# Mutating an antibody Fv against a MarR family regulator

The target was a DNA-binding MarR family transcriptional regulator from Pseudorhizobium flavum.

Target sequence: MPDDVRISGPVMLVLSALGATRNGICGNEILLTTGLDSGSLDPVLTQLERDGWVESDWEDIDPSELERPKRRLYALSDLGRSKTEQLLANLFQFAG

Starting Fv, numbered sequentially along each chain: VH: EVKLVESGGDLVKPGGSLKLSCAASGFEFDLHYMSWVRQTPDKRLEWVATINSDGSYTYYPDSVKGRFTISRDNAKNTLYLQIDSLKSEDTAIYFCARILGPISFDYWGQGTSVTVSS VL: DIVMTQSPATLSVTPGDRVSLSCRASQTVGEYLHWYQQKSHESPRLLIKFADTLDSGIPSRFSGSGSGSDFTLSINSVEPEDVGVYYCQNSYNGEFTFGGGTKLEIK

Predicted starting complex, target first:
Amino acid sequence: MPDDVRISGPVMLVLSALGATRNGICGNEILLTTGLDSGSLDPVLTQLERDGWVESDWEDIDPSELERPKRRLYALSDLGRSKTEQLLANLFQFAG
Amino acid sequence: EVKLVESGGDLVKPGGSLKLSCAASGFEFDLHYMSWVRQTPDKRLEWVATINSDGSYTYYPDSVKGRFTISRDNAKNTLYLQIDSLKSEDTAIYFCARILGPISFDYWGQGTSVTVSS
Amino acid sequence: DIVMTQSPATLSVTPGDRVSLSCRASQTVGEYLHWYQQKSHESPRLLIKFADTLDSGIPSRFSGSGSGSDFTLSINSVEPEDVGVYYCQNSYNGEFTFGGGTKLEIK
């Protein structure tokens, strides 16, 4: 199959990490979960957010109370969850 | 703290049936695909079933299709494998496995032993 | 079916050696290749996903390389705790097939 039919390993790892939780997770947790470096992660998150598969927002905390800055949290959108499920289903379709 | 505990393995006769269970804890069970993978006496590993997060889709290799049925109860955090029409080649240790990424098995239980013998 | 062939079947080494384990697929699997370690009396443990990405908590002495149909797992300085059987597994086209394993043992 042409390469454009398959999602890259980094993209699948990011989708899988985000799909494993209901809550948003920060970039450092995605790095730890996936094993990717930041150079591989950042382009993937940017593209997935542009495509509407990933949403991000600042965590809902008061940084003055926790003595740290707010972190950017990433999560799959409803579209991203649906598309991820379709990718997995297509993979098993070929195993038939 | 991810924990997967299999049970239900037994000695059974050819043509018999058996139901295996896997109790899951320490993670969001209803967000994960789950699988059964078996290890035969010669130490070979063989995937035998996968189920998606809500149980709406199940997947099997041809070698067990029609005889094996994977299911889950997300309210009880439990995965099941029904094995019918047992054959001697089904003798194995059966592992419950969690799927992460595009189908790598990131956590495995300790396994439950199934022996098919006359 | 995609057949995964691992070589050698057994590898006997001295601690500190650099070792390489081979996995060959009967057709291209792209980068959809994963490695597991199974120690005696234990369940398999995921080591490497997508050919070259270490799973969380795996020591940096392990590394993976390759794409397509030829893959290598390397241990740059073997330690006694690395004794066990190493399996490769493809996930291309949704049919998960494992290699026959390479047994790593200490001389």
């Amino acid at each position: 199959m042409p390469d454009d039919v398959r999602i890259s390993g980094p993209v699948m790892l990011v989708l899988s990490a985000l799909g494993a939780t209901r809550n948003g997770i920060c970039g450092n947790e995605i790095l730890l979960t996936t094993g990717l470096d930041s150079g591989s992660l950042d382009p993937v998150l940017t593209q997935l957010e542009r495509d509407g598969w990933v949403e991000s927002d600042w965590e809902d905390i008061d940084p003055s109370e926790l003595e740290r800055p707010k972190r950017r949290l990433y999560a799959l959108s409803d579209l991203g969850r649906s598309k991820t499920e379709q990718l997995l289903a297509n993979l098993f379709q070929f195993a038939g | 703290e991810v924990k997967l505990v299999e049970s239900g393995g037994d000695l059974v006769k050819p043509g018999g049936s058996l139901k295996l269970s896997c109790a899951a804890s320490g993670f969001e069970f209803d967000l994960h695909y789950m699988s059964w993978v078996r290890q035969t006496p010669d130490k070979r590993l063989e995937w035998v079933a996968t189920i998606n997060s809500d149980g709406s889709y199940t997947y099997y290799p041809d070698s067990v299709k029609g005889r094996f049925t994977i299911s889950r109860d997300n309210a009880k955090n439990t995965l099941y494998l029904q094995i019918d029409s047992l054959k001697s080649e089904d003798t194995a240790i059966y592992f419950c496995a969690r799927i992460l990424g595009p189908i790598s098995f990131d956590y495995w239980g300790q396994g439950t032993s199934v022996t098919v013998s006359s | 079916d995609i057949v995964m062939t691992q070589s050698p079947a057994t590898l006997s080494v001295t601690p500190g050696d650099r070792v390489s384990l081979s996995c060959r697929a009967s057709q291209t699997v792209g980068e959809y290749l994963h490695w597991y370690q199974q120690k005696s009396h234990e369940s398999p443990r995921l080591l490497i996903k997508f050919a070259d990405t270490l799973d969380s908590g795996i020591p940096s002495r392990f590394s993976g390389s390759g794409s397509g149909s030829d893959f290598t797992l390397s241990i740059n300085s073997v330690e006694p705790e690395d004794v066990g059987v190493y399996y490769c597994q493809n996930s291309y086209n949704g049919e998960f097939t494992f290699g026959g394993g390479t047994k790593l043992e200490i001389k």

All structures here were modelled, and every effect on binding is a computed judgment of the modelled interface, not a measurement.

## 1. VH D30N

VH D30N was predicted to weaken binding. In CDR-H1, Asp30 had formed a salt bridge with target Arg22, whereas Asn30 made no lasting contact. The side chains are similar in size, so the negative charge was probably what mattered.

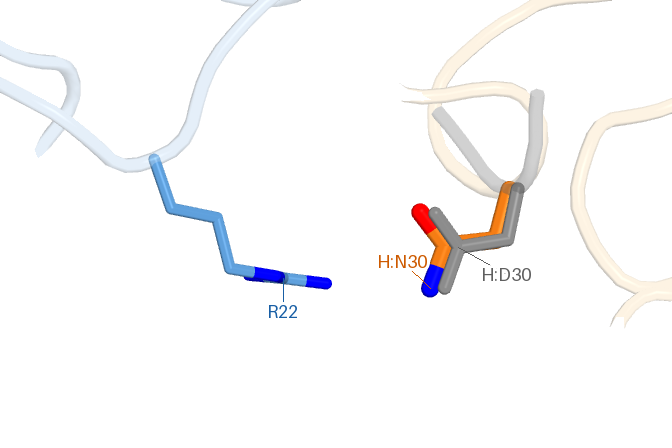
VH D30N near target Arg22, with the old side chain gray, the new one orange and target residues blue. Dashes in these pictures mark polar contacts in a single prediction; the text counts only contacts that most of the models share.

## 2. VH D30N and VL K49R

The calculation strongly disfavored VH D30N/VL K49R. The salt bridge to target Arg22 was lost again. In the VL framework, Arg49 kept the lysine's contacts with target Leu13, Thr33 and Thr34 and added a hydrogen bond to the Thr34 backbone. D30N alone had cost less, which implicates the arginine, although its contacts do not show why.

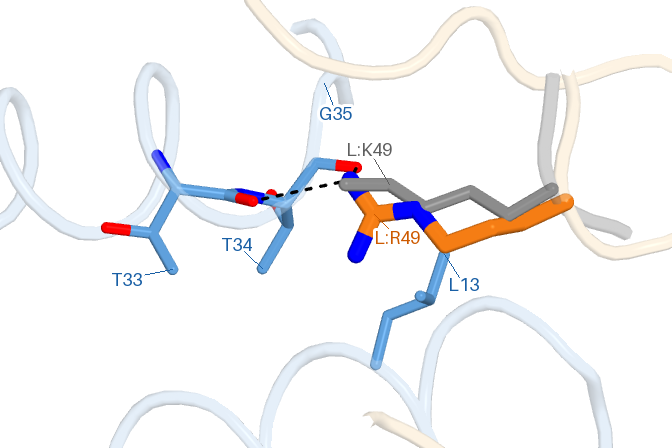
VL K49R beside target Leu13, Thr33, Thr34 and Gly35.

## 3. VH T50S/Y59G/G101A

VH T50S/Y59G/G101A was predicted to be damaging. Thr50 and Tyr59 in CDR-H2 had both rested against target Phe92, but Ser50 only grazed it and Gly59 lost touch. In CDR-H3, Ala101 kept the backbone hydrogen bond to target Ser16. Thinner packing around Phe92 may have outweighed the new contacts made elsewhere.

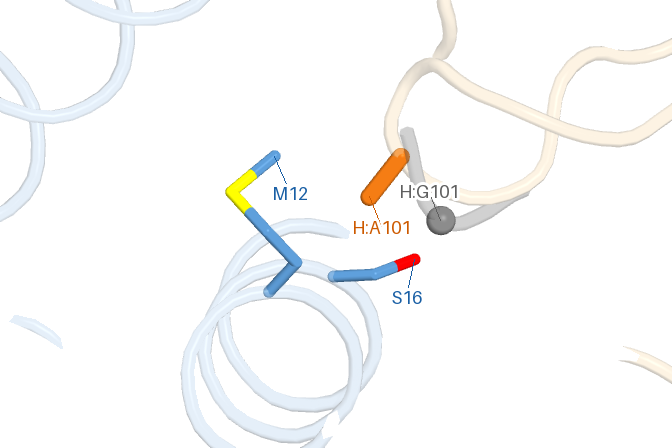
VH G101A with target Met12 and Ser16.

## 4. VH L100F

VH L100F was predicted to strengthen binding and became the baseline. At this CDR-H3 position, leucine had only brushed target Ser16. Phenylalanine lay against target Leu13, Ser16, Ala17 and Thr33, its broad ring apparently covering helical surface that leucine had left unused.

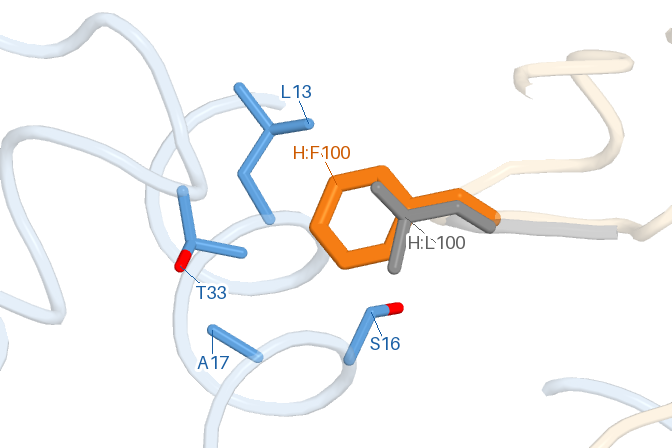
VH L100F with target Leu13, Ser16, Ala17 and Thr33.

## 5. VL G94Y/E95H

The CDR-L3 mutant VL G94Y/E95H was disfavored by the calculation. Tyr94 touched target Leu91 and Phe92 but gave up the glycine's backbone hydrogen bond to Leu91, and VH Ile103 lost its hold on both residues. VL residue 95 remained peripheral. The added bulk may have displaced a better arrangement.

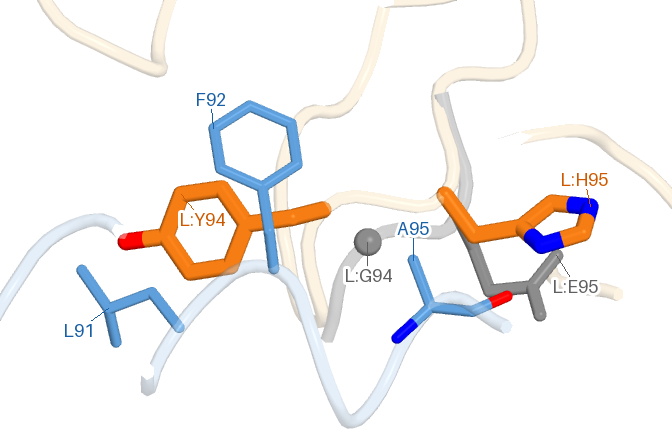
VL G94Y/E95H near target Leu91, Phe92 and Ala95.

## 6. VH Y59M/I103R and VL T53V

A large loss of binding was predicted for VH Y59M/I103R with VL T53V. The model could not place this mutant reliably, leaving no new contacts to interpret. In the baseline, VH Tyr59 touched target Phe92, and VL Thr53 touched target Leu13 and Gly35. VH Ile103 lay against target Leu91 and Phe92, a greasy setting for a charged arginine, so I103R is a plausible but unproven culprit.

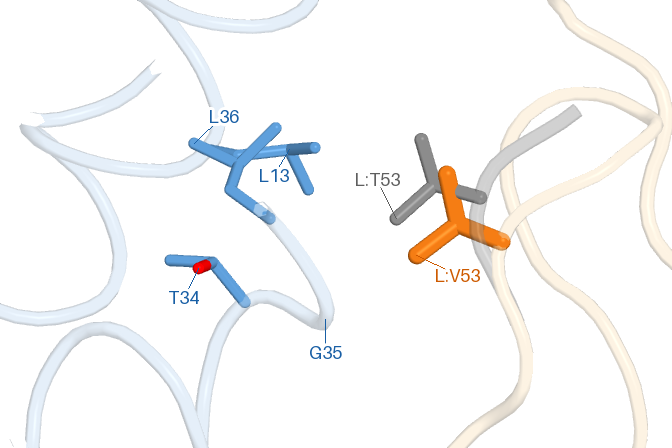
VL T53V with target Leu13, Thr34, Gly35 and Leu36.

## 7. VH Y33W and VL G30D/T53I

VH Y33W with VL G30D/T53I was predicted to be advantageous, and all three entered the baseline. In CDR-H1, Trp33 preserved the tyrosine's hydrogen bond to target Glu85 and its packing against Glu85, Leu88 and Phe92, while also reaching Ala89. VH Ser53 gained a hydrogen bond to Glu85 too.

In CDR-L2, Ile53 added target Pro10 and Leu36 to the threonine's contacts, while VL residue 30 still had no stable partner. Wider hydrophobic coverage could explain the gain, but no mutation was tested alone.

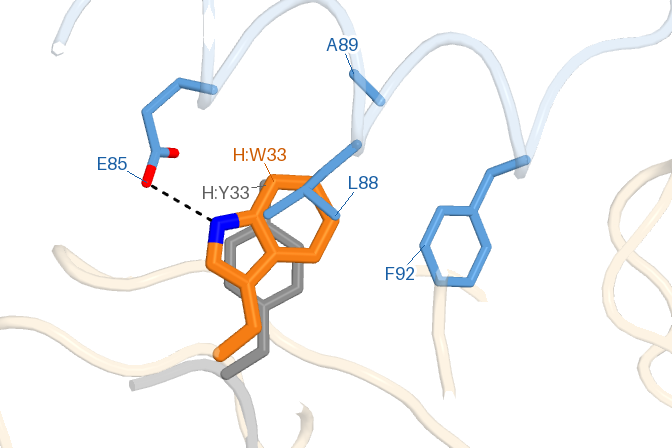
VH Y33W with target Glu85, Leu88, Ala89 and Phe92.

## 8. VH P102I and VL G94L

VH P102I/VL G94L was predicted to weaken binding sharply. In CDR-H3, Pro102 had touched target Met12 and Leu13, whereas Ile102 met Met12, Leu88 and Phe92. VL Leu94 traded the backbone hydrogen bond to target Leu91 for side-chain packing, and VH Phe100 and Ile103 lost some contacts. Together, the branched side chains may have crowded the interface.

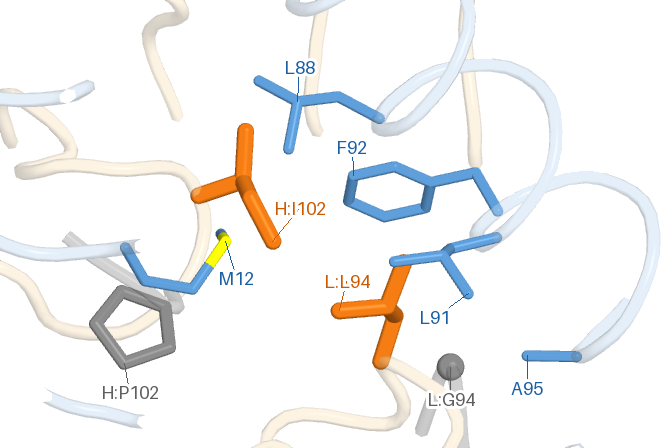
VH P102I/VL G94L near target Met12, Leu88, Leu91 and Phe92, with the old binder overlaid on the new pose.

## 9. VH I103Q

The calculation disfavored VH I103Q. Isoleucine had nestled against target Leu88, Leu91 and Phe92, while glutamine merely skimmed target Met12. VH Trp47 and VL Tyr32 also lost contact with that hydrophobic patch, which a polar amide probably suited poorly.

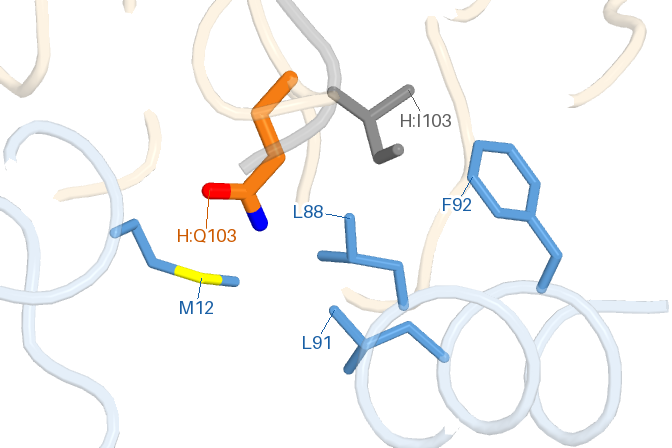
VH I103Q with target Met12, Leu88, Leu91 and Phe92.

## 10. VL E95N

VL E95N was predicted to be tolerated, with no clear gain, so the baseline stood. Neither side chain engaged the target consistently, which suggests that this CDR-L3 charge contributed little.

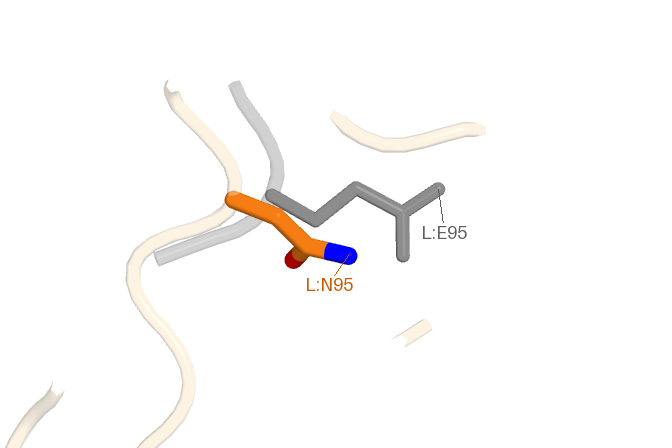
VL E95N, with no target residue close enough to be drawn.

## 11. VL Y92F

Predicted binding was essentially unchanged by VL Y92F, which was not kept. This CDR-L3 ring had no persistent target contact with or without its hydroxyl.

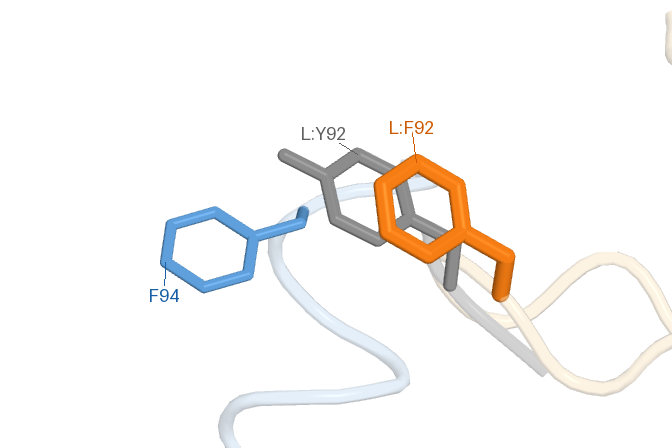
VL Y92F and target Phe94.

## 12. VH P102G and VL N93T

VH P102G/VL N93T was favored by the calculation and became the baseline. Gly102 gave up the proline's packing against target Met12 and Leu13, both of which VL Phe50 now contacted. In CDR-L3, Asn93 had leaned on target Phe94, whereas Thr93 hydrogen-bonded to the target Leu91 backbone. VL Glu31 also gained a hydrogen bond to the backbone of target Gly9. A smaller, more flexible CDR-H3 residue may have let VL settle differently, though the credit cannot be divided.

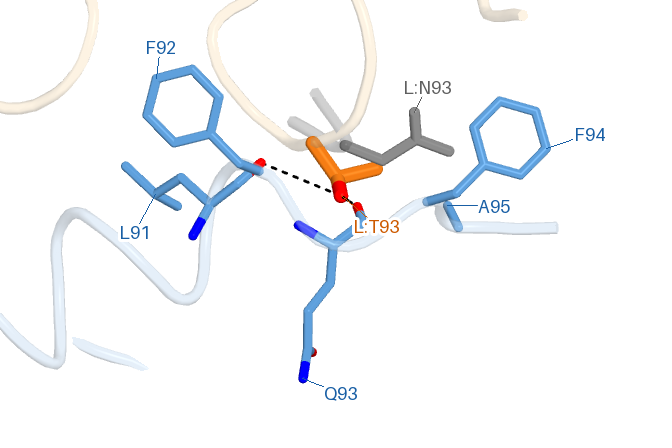
VL N93T beside target Leu91, Phe92, Gln93 and Phe94.

## 13. VH L31M/Y59M and VL T93E

VH L31M/Y59M with VL T93E was predicted to be about neutral and was not carried forward. Met31 in CDR-H1 matched the leucine's contacts with target Ala20, Thr21 and Arg22, and VH Met59 still reached target Phe92. VL Glu93 lost the threonine's hydrogen bond, so that bond appeared dispensable in this combination. The result also suggests that Y59M alone did not account for mutant 6.

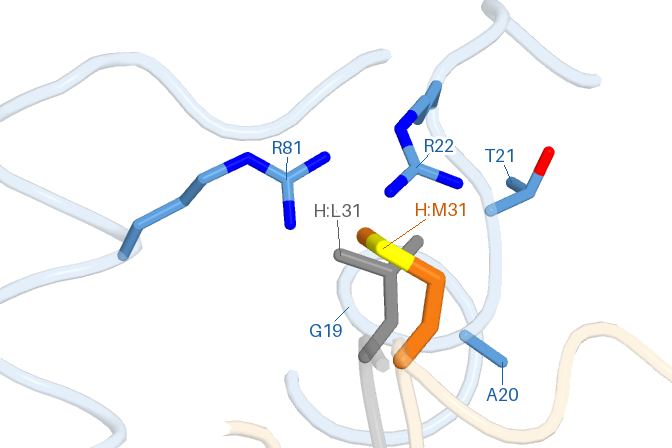
VH L31M with target Ala20, Thr21 and Arg22.

## 14. VH D30L/S53Y and VL G94L

VH D30L/S53Y with VL G94L was predicted to be highly damaging. All three exchanged polar bonds for packing: VH Leu30 lost the salt bridge to target Arg22, VH Tyr53 the hydrogen bond to target Glu85, and VL Leu94 the backbone bond to target Leu91. VH Trp33 also let go of Glu85. The new nonpolar contact apparently could not compensate.

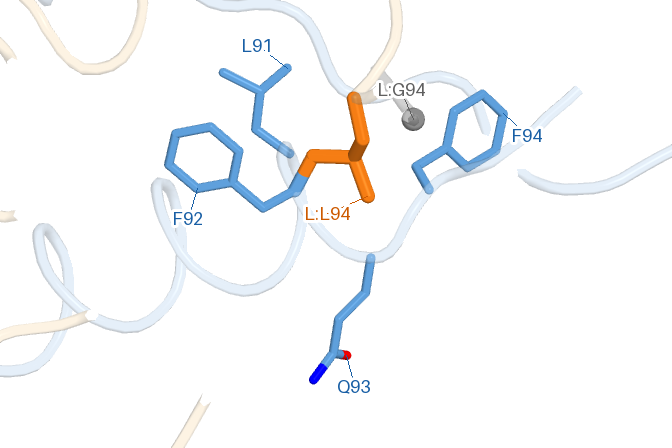
VL G94L near target Leu91, Phe92 and Phe94.

## 15. VH L31H/W33T and VL K49L

The calculation went heavily against VH L31H/W33T with VL K49L. His31 retained the leucine's partners, but VH Thr33 kept only target Leu88 from the tryptophan's broad footprint. VL Leu49 could not replace the lysine's hydrogen bond to the target Thr34 backbone. The VH bonds to target Arg22 and Glu85 also disappeared, so the damage may have had several sources.

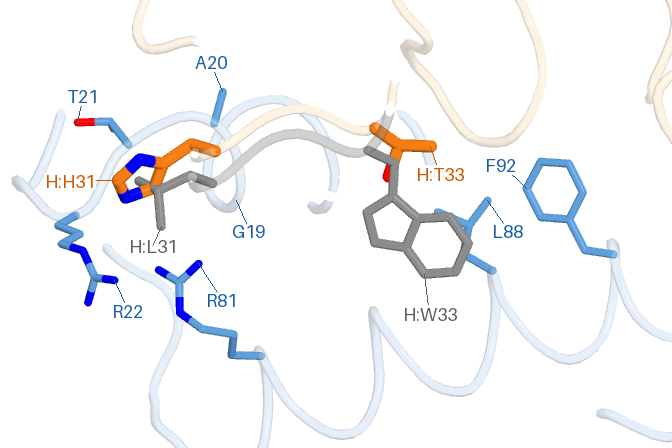
VH L31H/W33T with target Ala20, Thr21, Arg22, Leu88 and Phe92.

## 16. VH D30R/I103Y

Much weaker binding was predicted for VH D30R/I103Y. Arg30 put a positive charge beside target Arg22, probably turning attraction into repulsion. Tyr103 kept the isoleucine's packing and added a hydrogen bond to the target Leu88 backbone, but VL Tyr32 and Phe96 lost contact with target Leu91. The ring's own effect could not be separated from the charge reversal.

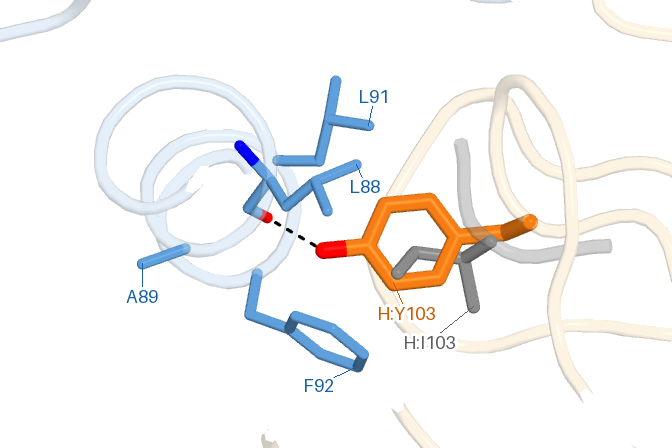
VH I103Y with target Leu88, Ala89, Leu91 and Phe92.

## 17. VH F100I

VH F100I was predicted to weaken binding. Like the original leucine, isoleucine only grazed target Ser16, abandoning the ring's contacts with target Leu13, Ala17 and Thr33. Hydrophobicity alone seemed insufficient without the reach of phenylalanine.

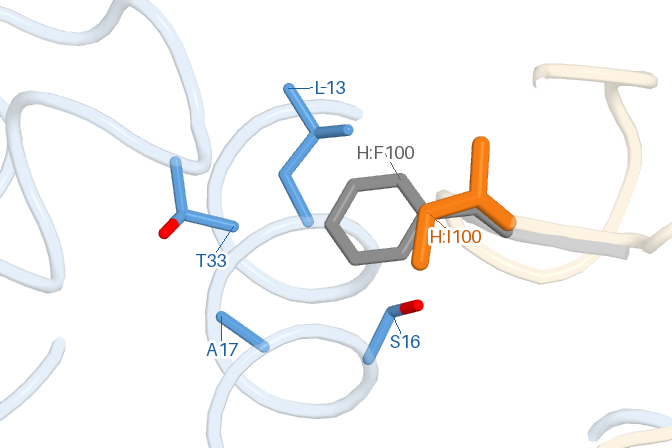
VH F100I with target Leu13, Ser16, Ala17 and Thr33.

## 18. VL D30Q

VL D30Q made no real difference to predicted binding, and the baseline stayed. In CDR-L1, Asp30 had hardly reached target Arg6, while Gln30 lay against it and hydrogen-bonded to its backbone. Contacts near the target's presumably flexible N-terminus may be worth little.

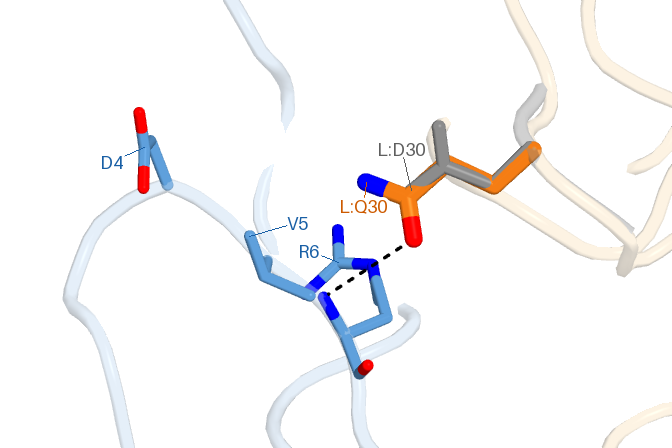
VL D30Q beside target Asp4, Val5 and Arg6.

## What this target wants from a binder

The best design was mutant 12, carrying VH Y33W/L100F/P102G and VL G30D/T53I/N93T. The calculation favored it by a wide margin over the starting Fv and modelled its interface confidently.

Final sequence: VH: EVKLVESGGDLVKPGGSLKLSCAASGFEFDLHWMSWVRQTPDKRLEWVATINSDGSYTYYPDSVKGRFTISRDNAKNTLYLQIDSLKSEDTAIYFCARIFGGISFDYWGQGTSVTVSS VL: DIVMTQSPATLSVTPGDRVSLSCRASQTVDEYLHWYQQKSHESPRLLIKFADILDSGIPSRFSGSGSGSDFTLSINSVEPEDVGVYYCQNSYTGEFTFGGGTKLEIK

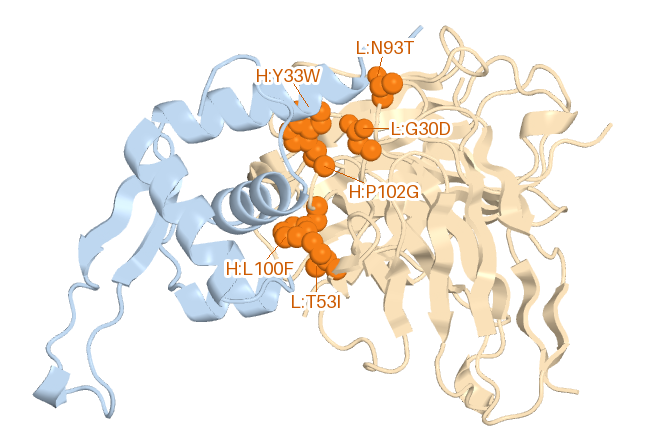
The final complex, with the target pale blue, the binder pale orange and side chains that differ from the start as orange spheres.

The predictions favored hydrophobic coverage of two helical patches. Around target Leu13, Ser16 and Ala17, the clearest preference was phenylalanine at VH 100, with VL Phe50 and Ile53 alongside. Around target Leu88, Leu91 and Phe92, the best design used VH Trp33, Ile103 and a sizeable side chain at VH 59, either tyrosine or methionine.

They also favored keeping the polar anchors: an acid at VH 30 for target Arg22, hydrogen-bond donors at VH 33 and 53 for target Glu85, and lysine at VL 49 for the backbone near target Thr34. Glycine at VL 94 preserved a backbone bond to target Leu91, and glycine at VH 102 arrived with VL Thr93 in a favored pair. The changes tried at VH 31 kept its contacts, and VL 30, 92 and 95 each accepted a substitution.

The calculations argued against removing the VH 30 charge, making VH 103 polar or replacing the VH 100 ring with a branched side chain. Bulk at VL 94 and stripped-down packing around target Phe92 also look worth avoiding, though both were tested only in combinations.